Scientist: Which surface does this minibinder cover? The target is a bacterial polysaccharide export protein N-terminal domain-containing protein.

Target sequence: MSATALELGEIVQVEVRDAAGVVTDFSHDYAVDASRLLRIPSLNMILAEGKPLTPDLRAEIENRFMTDGILTTVTVNLGIRGDRVDLENTIQPGDKLFVRMLNPDGTIDASSGSFPVDASGSINMPFLGGVLVRDNRFFEAEHQIEQGLLDAQIFTQPLVNVTRVELF

Starting binder: SKEKEYIKIQKEKERILEEFKEAYDNGEDRDKQATQLIALAKAYGEIFGEEAEAKFLKEIEDEVFEYIRENN

A model of the two together, with the target as the first chain:
Amino acid sequence: MSATALELGEIVQVEVRDAAGVVTDFSHDYAVDASRLLRIPSLNMILAEGKPLTPDLRAEIENRFMTDGILTTVTVNLGIRGDRVDLENTIQPGDKLFVRMLNPDGTIDASSGSFPVDASGSINMPFLGGVLVRDNRFFEAEHQIEQGLLDAQIFTQPLVNVTRVELF
Amino acid sequence: SKEKEYIKIQKEKERILEEFKEAYDNGEDRDKQATQLIALAKAYGEIFGEEAEAKFLKEIEDEVFEYIRENN
């Protein structure tokens, strides 16, 4: 595990397991965003830029889940996803995206759904209509959807997680 | 019967839209109502098909955005 300090745009692989050792839906690749934070669903934002990927950051995330009452016992594992430029990490026409709207307790809100990326590179989202997502990284699409929902005045606290549905 | 389901879903839509508008008027969050409307459209589509779902959702979107436009 690298001791290198996290920087804007770095992707941190976060694995969150519950008391039974089951990987939870909190597990995801998170980018250090423009506010220099890791945005993990249901947690207050965690200042990430300039911090090394260490047991202390892991413990901070674990403690936040427990003290905020989200999980009673939690194990967090952190890693750096080292891909620099990777077409597999960008959204392309023909992909199918699972868009999770996340509740504060980390559960998946009923507004979540699967959306195919059409030939123009767009997904068709309730209330937003066509959202052009091609060539975006997943975190860019997440922020774009969040901002769109805020701007449309439909949701006041959207927290969005986007993954590619694997066809295998 | 599908007719009973249609009537039930239309009544539920009207109720949730009223709640959304009230929350909007009061400056309150309406995330619950937005979720309920999306979920209701999915439920409608499960019964009546994808084209019906899209039309149902479009009608909801039009009503919501018209209300916001007129009251913003």

Colleague: Mostly loops. The binder's second and third helices lie across the target's Asp109 to Ser112, Pro126 and Phe127, and Ala152 to Gln157, a mix of hydrophobic side chains and exposed backbone. All structures and binding outcomes here are computed, not measured. Each candidate is compared with the template, the best design so far.

Scientist: What does Asn72→Glu do at the binder's C-terminus?

Colleague: Predicted binding is essentially unchanged. Asn72 only grazes the target's Gln153, and glutamate makes no lasting contact, so there seems little to lose. The template stays.

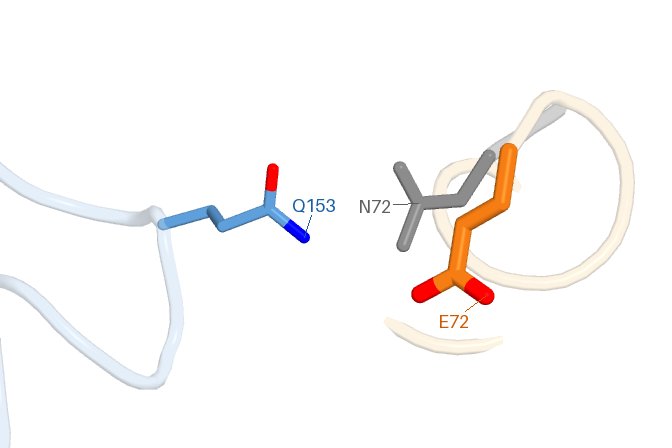
Asn72→Glu near target Gln153, with the old side chain gray, the new one orange and target residues blue. These views use one predicted model apiece and draw its polar contacts as dashes; the discussion ignores those that don't recur across predictions.

Scientist: And Arg30→Phe + Lys42→Asn, in the second helix?

Colleague: That is a far poorer predicted binder. In the template, Arg30 hydrogen-bonds to the target backbone at Gln153, and Lys42 does so at Ala110 and Ser112. Phenylalanine's ring cannot donate such a bond, and asparagine may be too short. The candidate has no reliable placement on the target, and either substitution could be responsible.

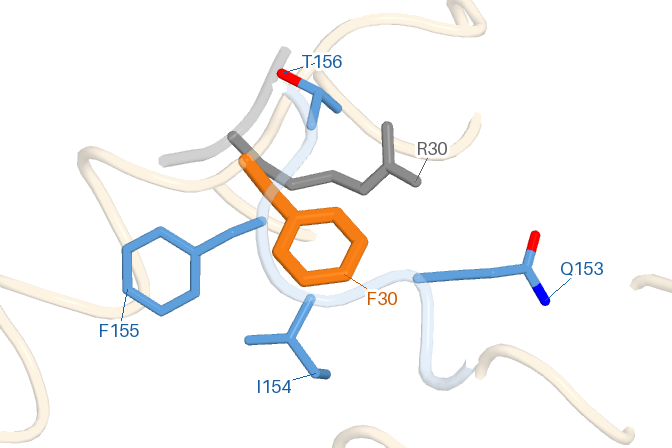
Arg30→Phe overlaid on the template's pose, with target Gln153, Ile154, Phe155 and Thr156.

Scientist: How about Leu57→Asn, in the third helix?

Colleague: It is expected to reduce affinity. Leu57 rests against the target's Pro126, which asparagine hardly reaches. A proline ring offers a nonpolar surface, so a polar amide is probably a poor partner.

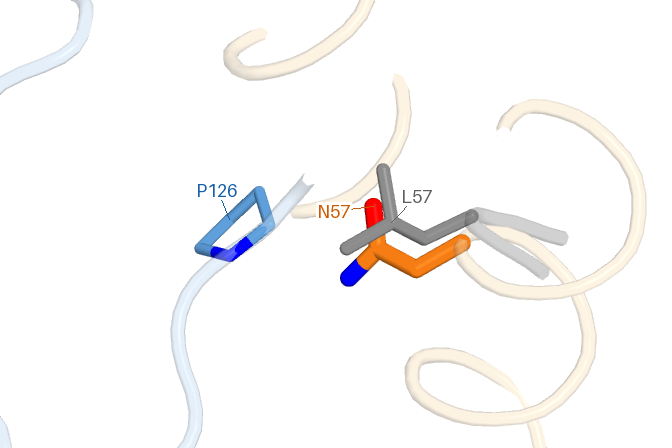
Leu57→Asn beside target Pro126.

Scientist: What happens with Arg30→Asn + Asn72→Leu?

Colleague: Predicted binding is much weaker. Asn30 merely brushes the target's Gln153 and Ile154, without arginine's hydrogen bond, and Leu72 gives up a marginal contact. The binder's Thr35 also loses its packing with Ser111, and Ile68 with Gln153. Asparagine may be too short at position 30, though the substitutions are not separated.

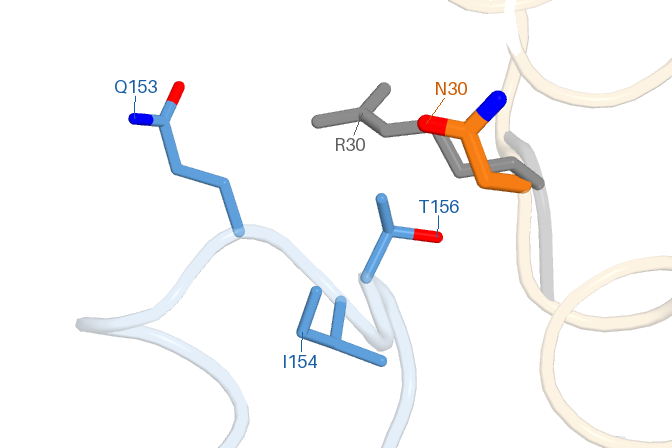
Arg30→Asn with target Gln153, Ile154 and Thr156.

Scientist: And Asp31→Gly, early in the second helix?

Colleague: This candidate is predicted to bind far more weakly. Asp31 lies against the target's Phe155 and Thr156, hydrogen-bonding to the Thr156 side chain and the backbone of Thr156 and Gln157. Glycine keeps none of that, and the binder's Ala34 and Ile38 lose Phe155. New bonds form from the backbone of binder residues 30 and 31 to Ile154, and from Asp29 to Thr156, but they apparently cannot replace a carboxylate seated against this loop.

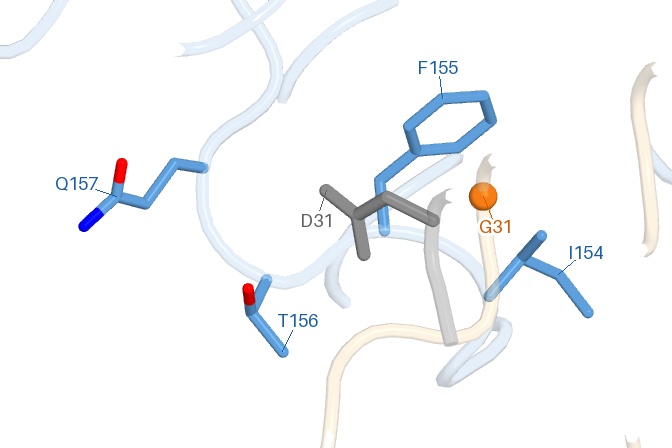
Asp31→Gly with target Ile154, Phe155, Thr156 and Gln157.

Scientist: What about Tyr24→Phe, in the first helix, + Arg30→Gln?

Colleague: The pair is expected to enhance affinity. Phe24 settles against the target's Gln153, which tyrosine only skimmed. Gln30 keeps the bond to the Gln153 backbone, adds one to the Ile154 backbone and leans on Thr156, while the binder's Ala34 gains contact with Ile154. Glutamine can both donate and accept hydrogen bonds, and it reaches further than asparagine, which may suit this loop. Neither substitution can take sole credit, and both enter the template.

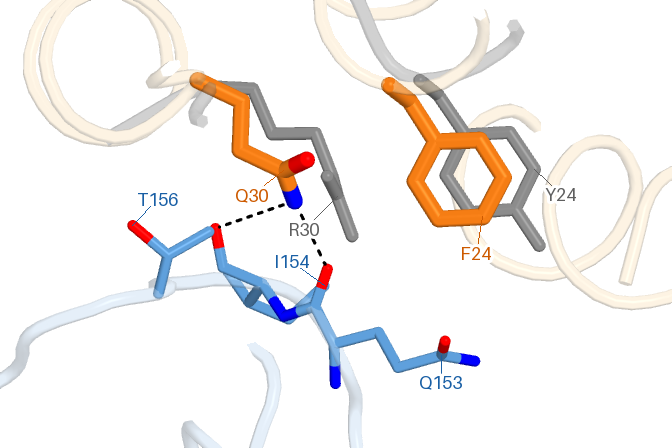
Tyr24→Phe + Arg30→Gln with target Gln153, Ile154 and Thr156.

Scientist: How does Thr35→Met fare, in the second helix?

Colleague: It is a better predicted binder. Thr35 hydrogen-bonds to the target's Asp109 and touches Ala110 and Ser111. Methionine gives up that bond and Ala110, but spans from Asp109 and Ser111 to Phe155. The binder's Ala39 now meets Ala110 and Ser111, and Gln30 packs against Ile154, although Phe24 loses Gln153, Ala34 loses Ile154 and Ile38 loses Phe155. A flexible, nonpolar bridge between the two loops seems to outweigh those losses. Met35 joins the template.

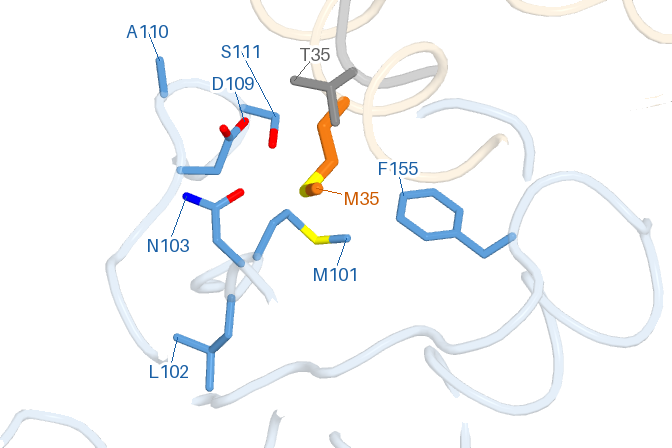
Thr35→Met among target residues including Asp109, Ala110, Ser111 and Phe155.

Scientist: And Phe20→His, in the first helix?

Colleague: That is expected to hurt badly. Phe20 only brushes the target's Gln153 and Ile154, and histidine has no steady partner there. So small a change in contacts does not explain the result. Perhaps phenylalanine supports the binder's own helical packing.

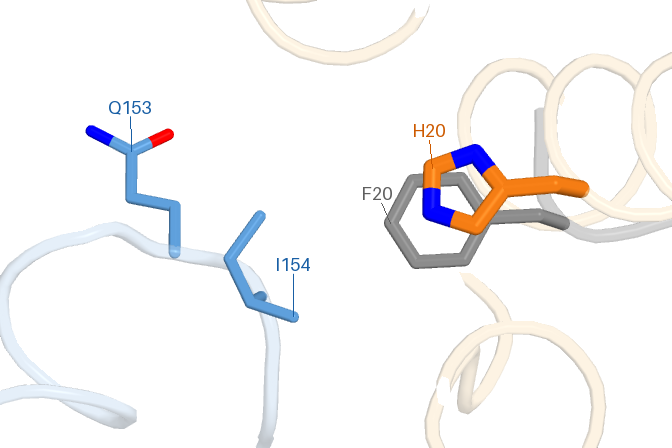
Phe20→His near target Gln153 and Ile154.

Scientist: What does Ala39→Glu do in the second helix?

Colleague: It makes a much poorer predicted binder. Ala39 fits against the target's Ala110 and Ser111, whereas glutamate keeps only Ala110. The binder's Lys42 stops packing against Ser111, and Gln30 loses both its bond and its packing with Ile154. A larger, charged side chain probably keeps the helix from seating closely.

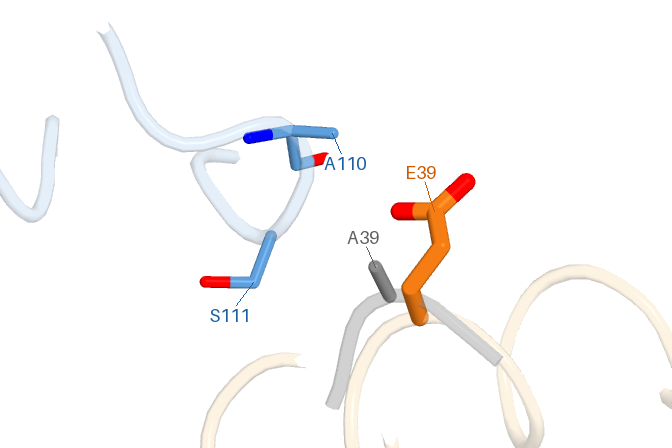
Ala39→Glu against target Ala110 and Ser111.

Scientist: What about Glu28→Tyr, in the loop before the second helix, + Asn72→Tyr?

Colleague: Predicted binding is far weaker. Glu28 grazes the target's Thr156, and in the current template Asn72 hydrogen-bonds to Gln153. Neither tyrosine finds a stable contact, the binder shifts on the target, and Gln30 lets go of Ile154. The lost bonds may contribute, but it is unclear which tyrosine causes the shift.

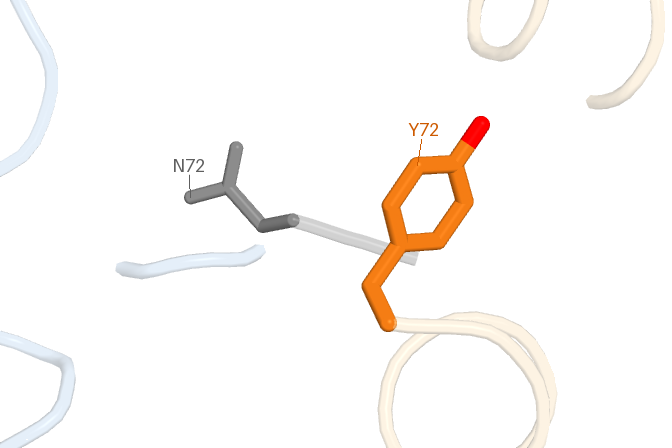
Asn72→Tyr with the old binder overlaid on the new pose and no target residue near enough to show.

Scientist: And Ile38→Glu + Leu57→Lys, in the second and third helices?

Colleague: They are expected to reduce affinity sharply. Ile38 covers the target's Ser111, Pro126 and Phe127, and Leu57 also covers Pro126. With both replaced, no dependable binding arrangement emerges. Burying charges against this largely nonpolar patch is probably costly, though the share of each is unknown.

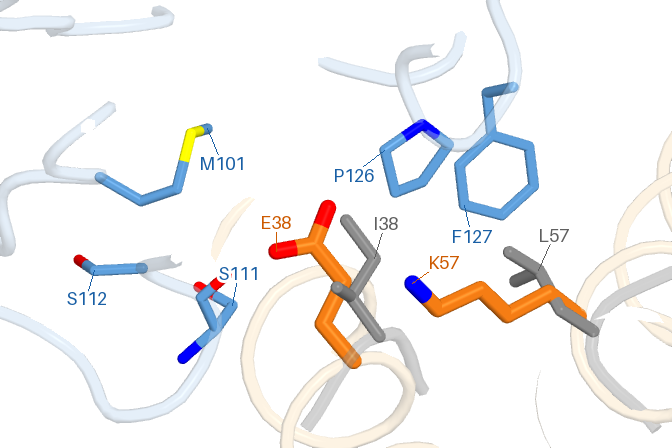
Ile38→Glu + Leu57→Lys overlaid on the template's pose, with target residues including Ser111, Pro126 and Phe127.

Scientist: How about Ile38→Val + Phe65→Tyr, in those same helices?

Colleague: The candidate is predicted to bind about as tightly as the template. Valine retains isoleucine's contacts with the target's Ser111, Pro126 and Phe127. Tyr65, like phenylalanine, sits against Phe127, Ala152 and Ile154, and adds a hydrogen bond to the Phe127 backbone. Preserved packing may explain the tie, although opposing effects could cancel. Neither is carried forward.

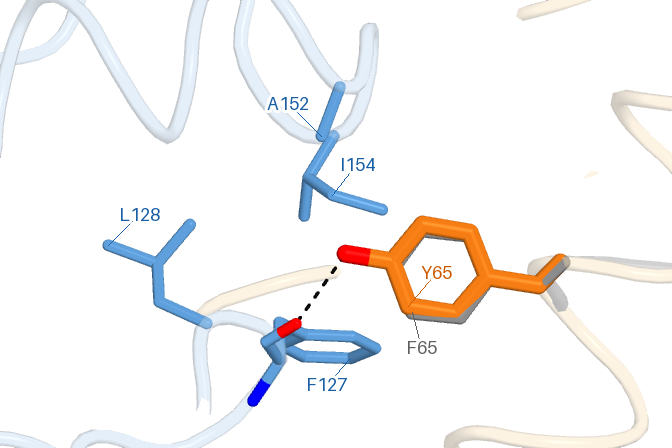
Phe65→Tyr with target Phe127, Leu128, Ala152 and Ile154.

Scientist: What happens with Glu28→Lys?

Colleague: It is expected neither to help nor to hurt appreciably. Lysine drops glutamate's faint contact with the target's Thr156 and gains nothing steady. Tolerating a charge reversal suggests that this side chain mostly faces solvent. The template keeps Glu28.

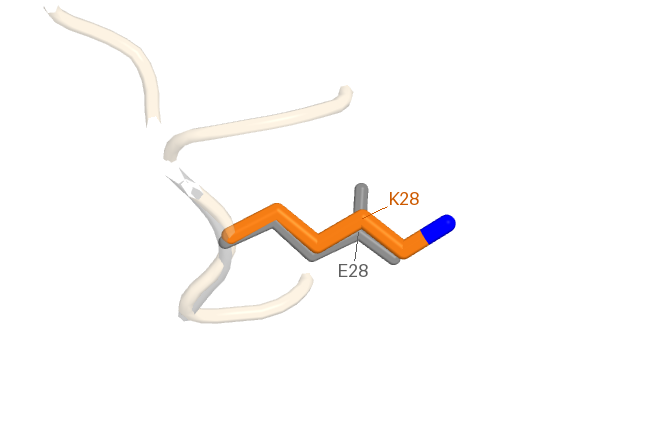
Glu28→Lys, with no target residue near enough to show.

Scientist: And Leu57→Lys + Asn72→Phe?

Colleague: This is a far poorer predicted binder. The substitutions remove leucine's nonpolar cover for the target's Pro126 and asparagine's bond to Gln153, and the model cannot place the binder convincingly. Every polar or charged replacement of Leu57 so far comes with weaker predicted binding, which casts suspicion on lysine, but Phe72 may contribute too.

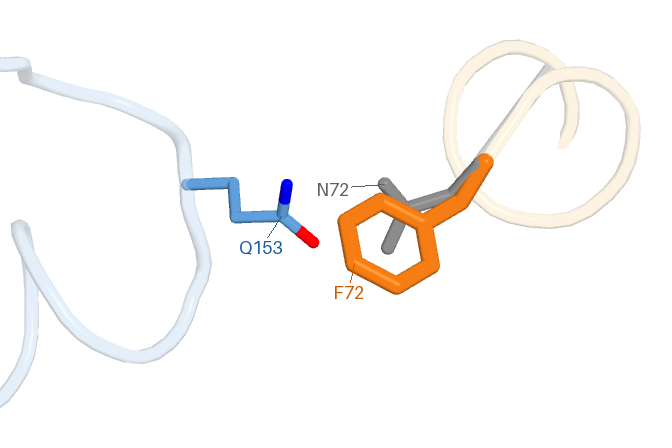
Asn72→Phe overlaid on the template's pose, near target Gln153.

Scientist: What about Asp31→Ser + Lys32→His?

Colleague: Predicted binding is much weaker. Serine keeps contact with the target's Phe155 and a bond to the Thr156 backbone, but loses those to the Thr156 side chain and Gln157 backbone. The binder's Asp29 picks up a bond to Thr156, while Gln30 loses Ile154. Neither residue at position 32 engages the target steadily. Together with the glycine result, this suggests that the loop needs aspartate's fuller bonding, though histidine's effect is not isolated.

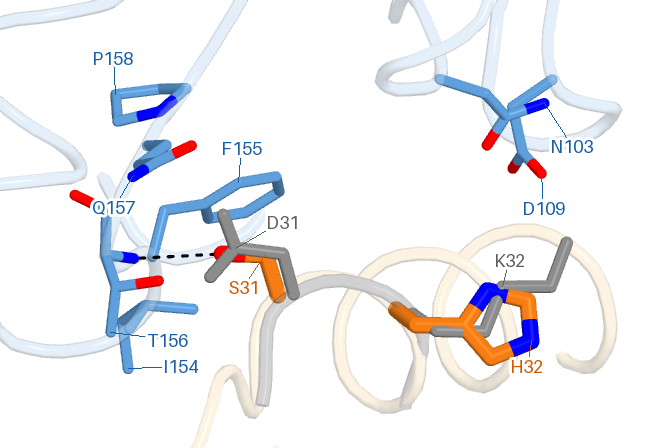
Asp31→Ser + Lys32→His with target residues including Phe155, Thr156 and Gln157.

Scientist: And Met35→His + Ile60→Phe, in the second and third helices?

Colleague: That candidate is predicted to bind much more weakly. In the template, Met35 bridges the target's Asp109, Ser111 and Phe155, and Ile60 rests on Phe127. The candidate yields no trustworthy pose from which to read new contacts. Rigid rings may fit poorly where aliphatic chains did, but either could be the cause.

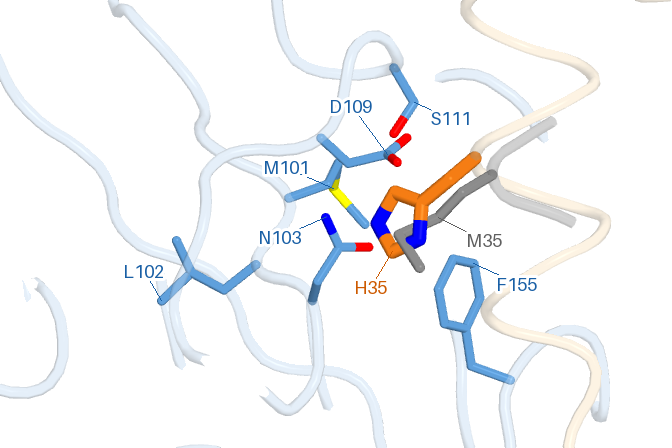
Met35→His overlaid on the template's pose, with target residues including Asp109, Ser111 and Phe155.

Scientist: Which design comes out best overall?

Colleague: The one carrying Tyr24→Phe + Arg30→Gln + Thr35→Met. It is a far better predicted binder than the start, and its interface is modelled with confidence.

Final binder: SKEKEYIKIQKEKERILEEFKEAFDNGEDQDKQAMQLIALAKAYGEIFGEEAEAKFLKEIEDEVFEYIRENN

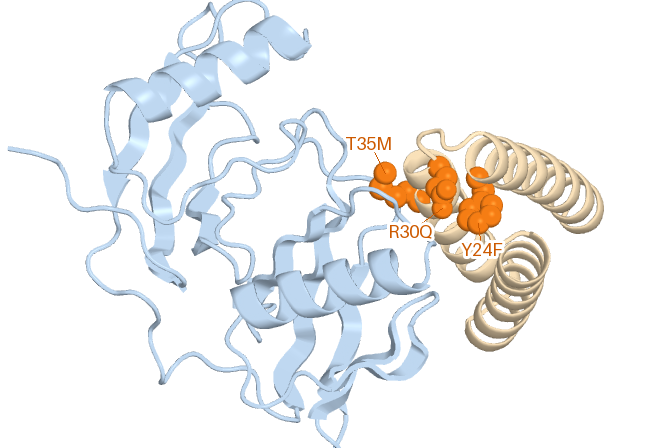
The final complex, with the target pale blue, the binder pale orange and side chains that differ from the start as orange spheres.

Scientist: What does this target want from a binder?

Colleague: The predictions favor polar partners for its Gln153 to Gln157 loop, above all the binder's Asp31, alongside Gln30, which arrived with Phe24. They favor flexible, nonpolar Met35 between the target's Ser111 and Phe155, and small Ala39 against Ala110 and Ser111. The binder's Lys42 reaches the Ser112 backbone, and Asn72 bonds to Gln153.

Around the target's Pro126 and Phe127, they favor hydrophobic cover from the binder's Ile38, Leu57, Ile60, Val64 and Phe65, with Glu61 bonding to the backbone. Valine at 38 and tyrosine at 65 are tolerated together, as is lysine at 28 alone.

The predictions argue against polar or charged residues on that hydrophobic patch, trimming Asp31, putting glutamate at 39, or replacing Phe20 with histidine, even though it sits at the very edge of the interface.